# Reading substitutions in a minibinder against RsbW

The target is the bacterial protein RsbW: MNDTVNLSLPSKPEYVSVARLTASFVANKMGFDIEAIEDIKLAVGEACNNAVLHSGSKDTYNLEFRQSEETLFVEIKDFGNGFNFSDYHEPSLEDPQESGLGLFIIKSLMDEVVVETEKGSGTKIIMSKIVE

The starting binder has 75 residues: PHEYDSKGRKLTRKEQILVTKVPIDGLGGYLDTYHTLRAAGITESKNPVLKFILENPDLIEYAYEENIKILKELQ

Computed backbone of the complex, before any changes:
Amino acid sequence: MNDTVNLSLPSKPEYVSVARLTASFVANKMGFDIEAIEDIKLAVGEACNNAVLHSGSKDTYNLEFRQSEETLFVEIKDFGNGFNFSDYHEPSLEDPQESGLGLFIIKSLMDEVVVETEKGSGTKIIMSKIVE
Amino acid sequence: PHEYDSKGRKLTRKEQILVTKVPIDGLGGYLDTYHTLRAAGITESKNPVLKFILENPDLIEYAYEENIKILKELQ
């Protein structure tokens, strides 16, 4: 797939399924195997759940699915409150922390993850996975 | 935070965090992933998130049901 898919979703939990279904379709079309498709769906779900929880009073958040060669890039941008990235601590499933668990999950599932956020400016998560 | 499940078993620290911190839509996603992997005959994974899901379906389902009950009580 050489196209870009853009979504604007209501900041409500029930619409996260649309993002997961879109991720499944795009990843399947690119030739990811079943386990990799589930990795991508879970990472997208976690990123969207963060967008819903941190949207504040904003009505929507945006997703972009983009293929570049054999790499899938997924960008999730919310317009909520953001957070101070310098306060982030990476938890683990063996020693879970009360914050940061979603980002740890995303980083465990995707090949690369970039987070752009500042307090008051919303959060953008850019993640990618290479077809093997 | 819940100290005990519906059958009176004491929850570990990890289980208590799972029940209270993972959003309900995320828990639904974990259950979906569990069933998809099992239907494909996949029972193990090196990925720690998938390994957790494959090893703990009953805990994830319990957490999902508890969060549903809490949401209904707030309405």

The site is mostly helical. It mixes acidic target residues (E14, E35, E38, D39, E46) with nonpolar ones (P13, V16, I34, L42, L53, I105) and the polar R20, N49 and S108. All structures and outcomes here are computed predictions about the interface, not measurements.

Each step alters the running best, initially the starting design, which has no reliable placement on RsbW. Residues belong to the binder unless marked as the target's.

## Step 1: Y30F and L37D

Q: What follows from Y30F and L37D, both in helix 1?

A: The pair is predicted to bind worse and is dropped. One substitution removes a hydroxyl and the other adds a charge, but neither design docks reliably, so contacts cannot explain the result.

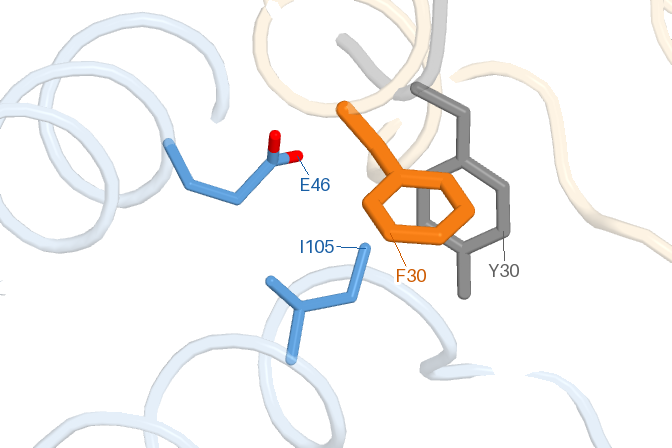
Y30F near target E46 and I105, with the old binder overlaid on the new pose (old side chain gray, new orange, target residues blue). These views use one predicted model apiece and draw its polar contacts as dashes; some don't hold up in repeat predictions, and the text doesn't count them.

## Step 2: L50K

Q: How does L50K, a charge in helix 2, fare?

A: It gives a far better predicted binder, which becomes the running best. A definite pose emerges, with K50 forming salt bridges to target E35 and D39. Lysine probably anchors the binder by complementing this acidic patch.

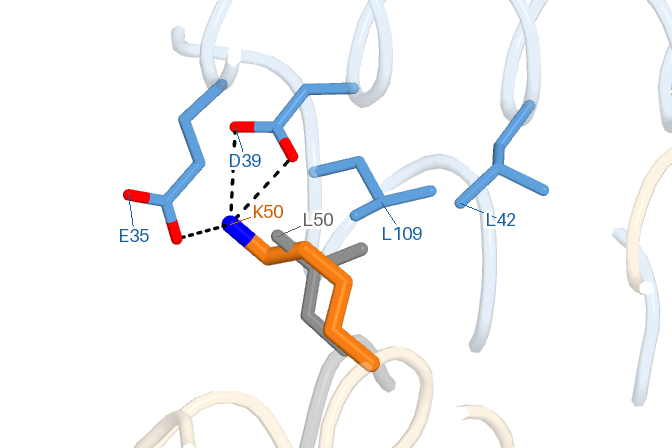
L50K beside target E35, D39, L42 and L109.

## Step 3: L18D and V49E

Q: What about an acid in each helix, L18D and V49E?

A: Predicted binding is far worse. L18 lay against target L101 and V49 against target I105, and now the placement is uncertain. Carboxylates are costly to bury and likely suit such nonpolar partners poorly.

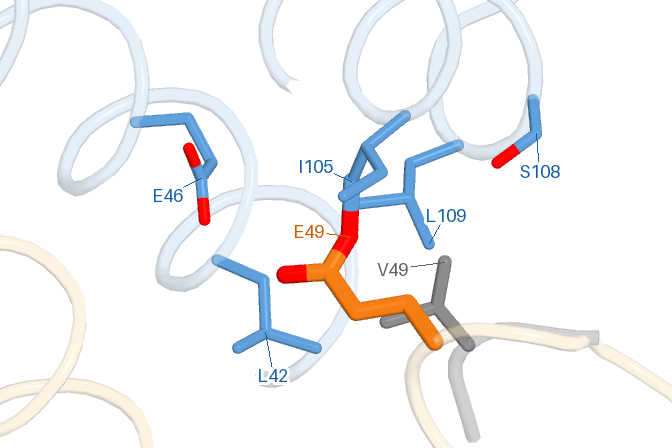
V49E near target I105, S108 and L109.

## Step 4: T33F and N47F

Q: What do two aromatics do, T33F in helix 1 and N47F in a loop?

A: They make a far worse predicted binder, with no dependable pose. T33 hydrogen-bonded to target E38 and touched target L42, while N47 hydrogen-bonded to target S108. Phenylalanine's bulky ring cannot replace those bonds, though either substitution could be responsible.

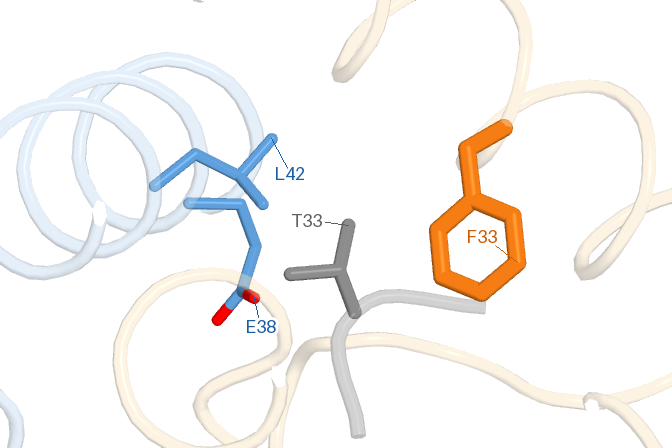
T33F overlaid on the earlier pose, by target E38 and L42.

## Step 5: L18D

Q: And L18D alone?

A: It is predicted to bind worse. Aspartate gives up leucine's contact with target L101 and finds no lasting partner, suggesting that this position needs a nonpolar side chain. The larger loss in step 3 implicates V49E too.

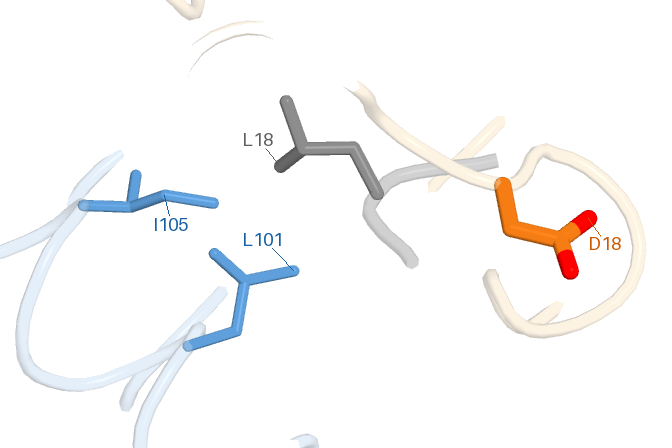
L18D near target L101 and I105.

## Step 6: D25E and A40T

Q: How do D25E and A40T, two small enlargements in helix 1, turn out?

A: The variant is a worse predicted binder. D25 touched target P13 and V16 and formed a salt bridge with target R20, whereas E25 keeps only the proline contact. Position 40 still meets target I34, but L37 loses target E38. Glutamate's extra length may fit poorly, though its effect is not isolated.

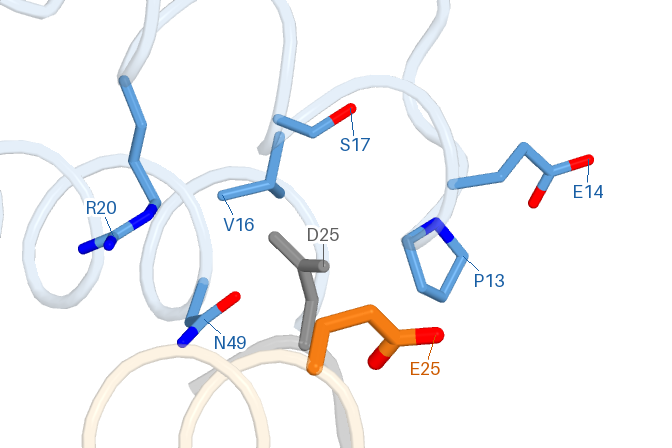
D25E among target P13, V16 and R20.

## Step 7: S45N

Q: What does the loop substitution S45N do?

A: Predicted binding gets worse. Both serine and asparagine merely graze target E35, but L37 loses its contact with that glutamate, so the cost may be indirect.

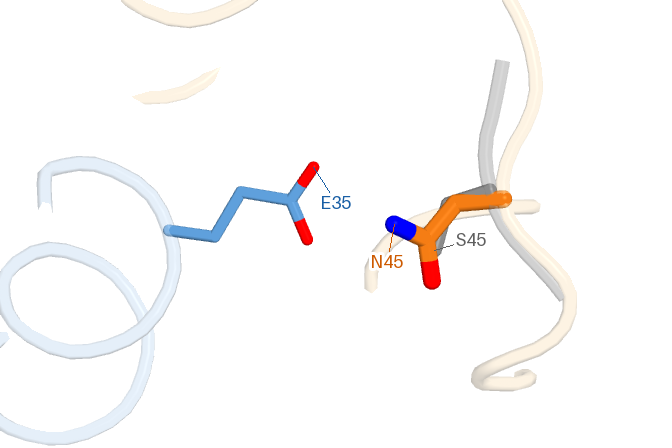
S45N next to target E35.

## Step 8: R13K

Q: Does R13K, exchanging basic residues in helix 1, matter?

A: It is predicted to bind about equally well and is not kept. Neither side chain consistently reaches RsbW, which probably explains the tolerance.

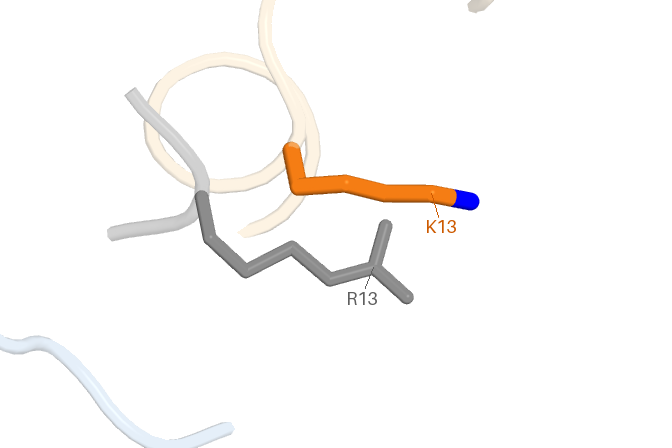
R13K, with the old binder overlaid on the new pose and no target residue near enough to draw.

## Step 9: Y30F

Q: What happens with Y30F by itself?

A: The result is a worse predicted binder. The ring still rests on target L42, but the hydrogen bond to target E46 disappears with the hydroxyl. L37 also loses target E38, and I53 loses target L42, hinting that tyrosine steadies the surrounding interface.

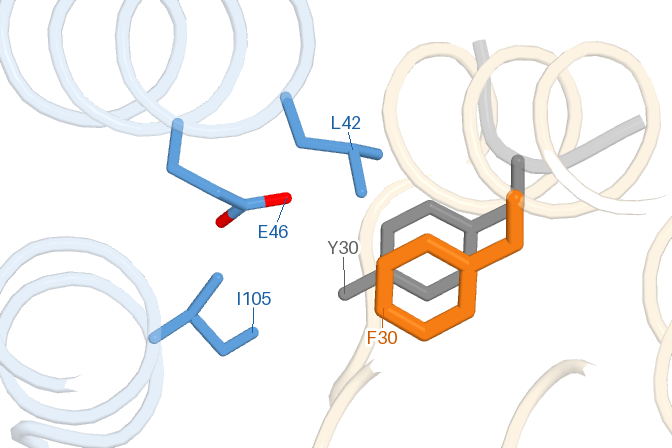
Y30F with target L42, E46 and I105.

## Step 10: K14F and K50L

Q: What if a lysine in each helix turns nonpolar, through K14F and K50L?

A: This design is predicted to bind far worse. K14 only brushed target L93, while F14 nestles against target L93, P96 and F104. However, L50 cannot form the salt bridges to target E35 and D39, and T36, I42 and I53 lose contacts. The new packing apparently cannot make up for these losses.

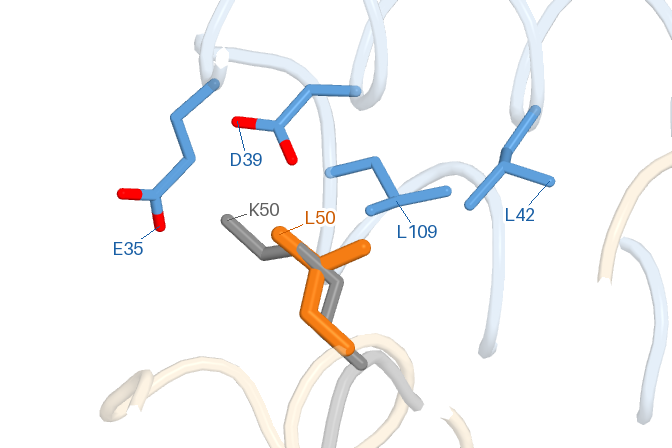
K50L facing target E35, D39, L42 and L109.

## Step 11: T36I and V49N

Q: Where do T36I in helix 1 and V49N in helix 2 lead?

A: To a far worse predicted binder whose position is unresolved. T36 sat against target I34 and E38, and V49 against target I105. As in step 3, a polar residue at 49 may spoil a hydrophobic contact, although the larger I36 could also contribute.

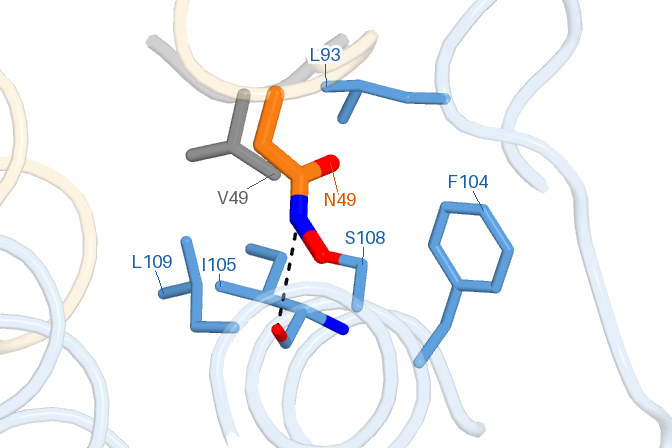
V49N near target F104, I105 and L109.

## Step 12: D25E and I53L

Q: How does D25E fare alongside I53L in helix 2?

A: Together they are predicted to bind far worse. E25 trades aspartate's partners, including target R20, for a contact with target E14. L53 hardly reaches target L42, which isoleucine pressed against. Charge and hydrophobicity are preserved, so shape seems to matter.

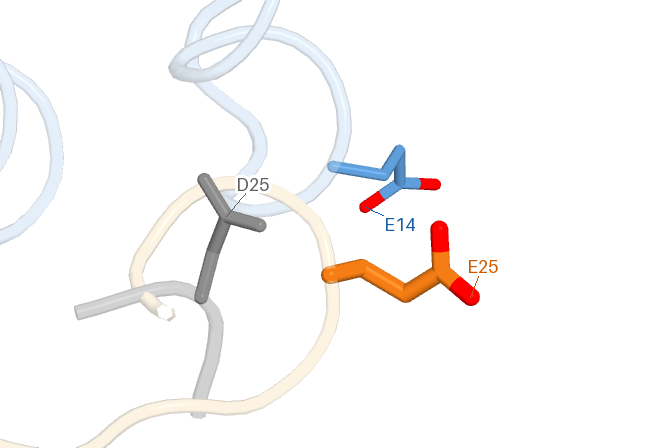
D25E by target E14, with the old binder overlaid on the new pose.

## Step 13: L37K

Q: What does a lysine in helix 1, L37K, bring?

A: Far worse predicted binding, and no trustworthy pose. L37 lay against target E35 and E38, so a positive charge might look attractive. But glutamates also have nonpolar stems, and leucine may fit those in a way flexible lysine does not.

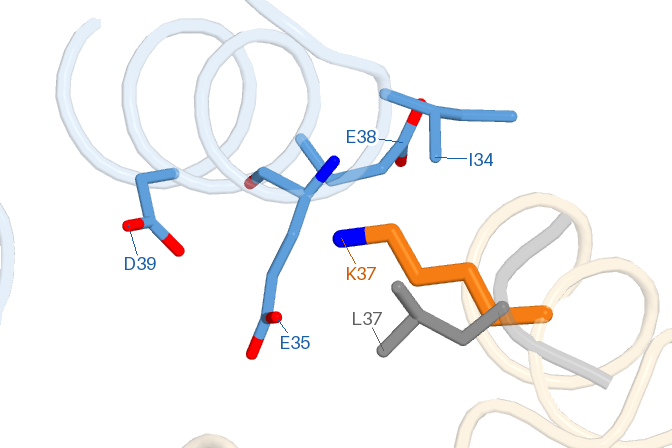
L37K overlaid on the earlier pose, near target E35 and E38.

## Step 14: T36D and K50L

Q: What comes of combining T36D with K50L?

A: The combination is a far worse predicted binder and no longer docks convincingly. It removes the lysine that paired with target E35 and D39 and puts an acid where T36 met target E38. Lost attraction and added repulsion plausibly both contribute.

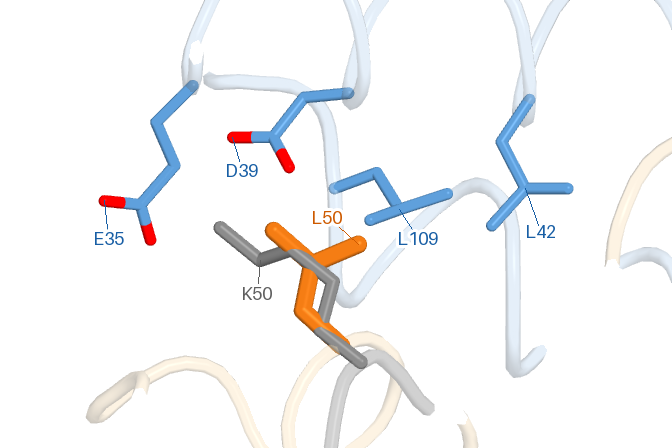
K50L alongside target E35 and D39.

## Step 15: N47K and P48K

Q: How about N47K and P48K, where the loop enters helix 2?

A: They are predicted to make binding far worse, leaving the pose uncertain. N47 hydrogen-bonded to target S108, including its backbone, and P48 leaned on target F104. Long, mobile lysines probably reproduce neither the short amide's geometry nor proline's rigidity.

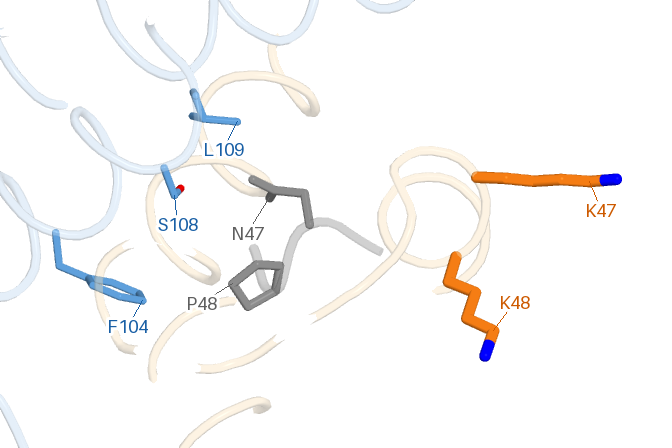
N47K and P48K overlaid on the earlier pose, by target F104, S108 and L109.

## Step 16: L37V

Q: What if position 37 stays nonpolar, with L37V?

A: Valine gives a far worse predicted binder with no settled placement. Being shorter and less favorable in helices, it may fail to reach target E35 and E38 as leucine did. Taken with L37K, this suggests a need for leucine's particular shape.

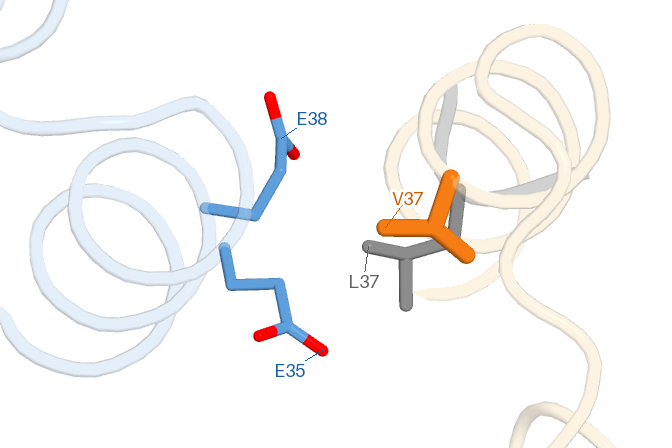
L37V beside target E35 and E38.

## Step 17: K21R and D25N

Q: What is the effect of K21R and D25N in helix 1?

A: Predicted binding is about unchanged, so the running best still carries only L50K. Position 21 leaves target E98 for a salt bridge with target E46 and contact with target L101. N25 gives up the bridge to target R20 but hydrogen-bonds to target E46. Gains and losses may cancel.

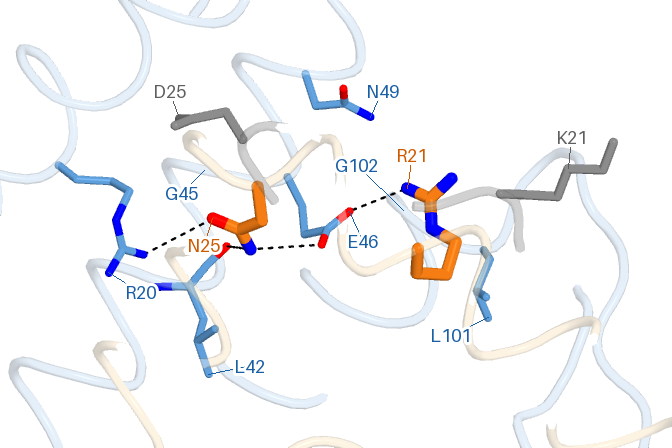
K21R and D25N among target R20, G45, E46 and L101.

## Step 18: R13A and S45A

Q: What happens on trimming side chains with R13A and S45A?

A: The trimmed design is predicted to bind worse. Position 13 remains without a stable partner, and A45 loses serine's faint touch on target E35. L37 also parts from that glutamate, as in step 7, so S45 may support the local packing.

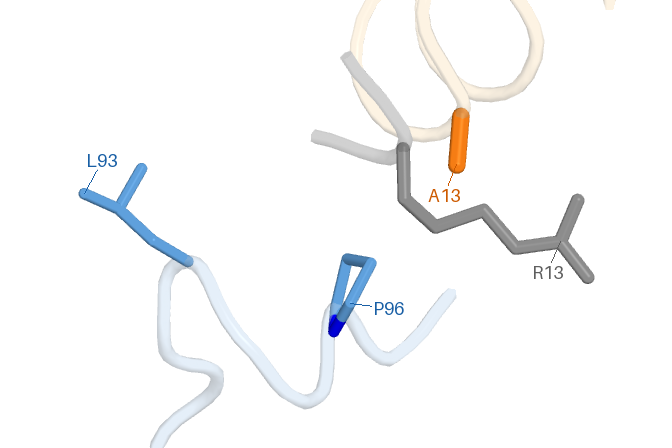
R13A near target L93 and P96.

## Step 19: P23M and G26K

Q: How do P23M and G26K in helix 1 play out?

A: They yield a far better predicted binder, the new running best. G26 only skimmed target N49, whereas K26 forms a salt bridge with target E46. M23 loses proline's contact with target N49 and has no regular partner. The pose shifts: L18 now meets target P13 and L53, and K21 moves from target E98 to target P13.

The new charge pair is a likely contributor, and replacing proline and glycine may also stabilize the helix. Neither substitution was tested alone.

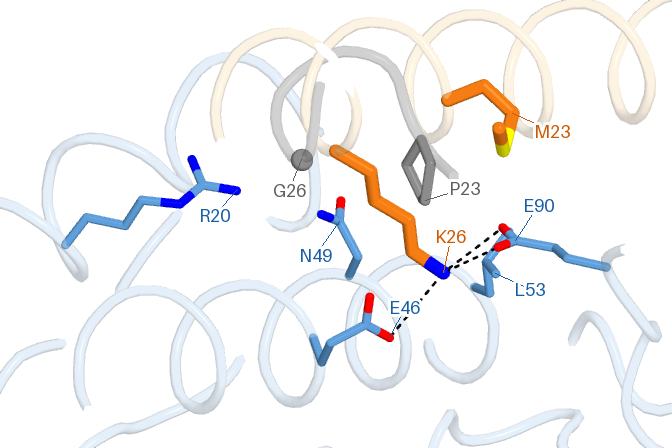
P23M and G26K with target R20, E46, N49 and L53.

## The design with P23M, G26K and L50K

The overall best, from step 19, has a confidently modelled interface and is predicted to bind far better than the start: PHEYDSKGRKLTRKEQILVTKVMIDKLGGYLDTYHTLRAAGITESKNPVKKFILENPDLIEYAYEENIKILKELQ

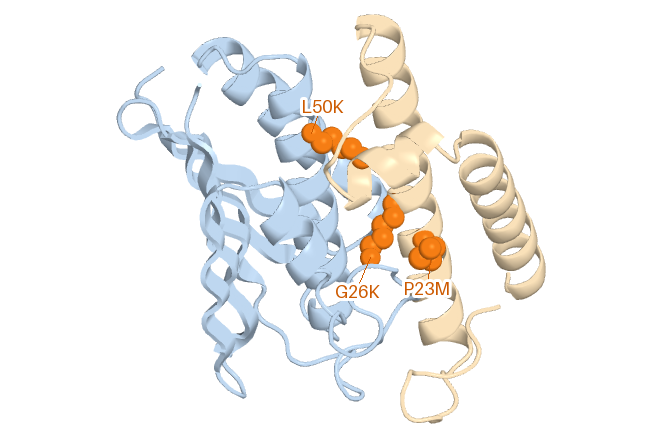
The final complex, with RsbW pale blue, the binder pale orange and the side chains changed from the start as orange spheres.

## What RsbW wants from a binder

The predictions favor lysines placed to reach the target's acids: K50 for target E35 and D39, and K26, introduced with M23, for target E46. In the final model, K21 also pairs with target E14, and D25 with target R20.

They also favor closely fitting nonpolar side chains: L18 and V22 at target P13 and L53, L37 along target E35 and E38, V49 at target I105, and I53 beside Y30 at target L42. Small polar residues complete the interface, with T33 and T36 at target E38, N47 bonding to target S108, and serine retained at 45.

The predictions disfavor aspartate at 18, phenylalanine at 30, and lysine or valine at 37, all tested before the pose shifted. Paired substitutions argue, less directly, against glutamate at 25, polar residues at 49, bulky ones at 33 or 47, and losing K50. Even on this acidic surface, added positive charge appears to help only where it reaches a partner and preserves the neighboring fit.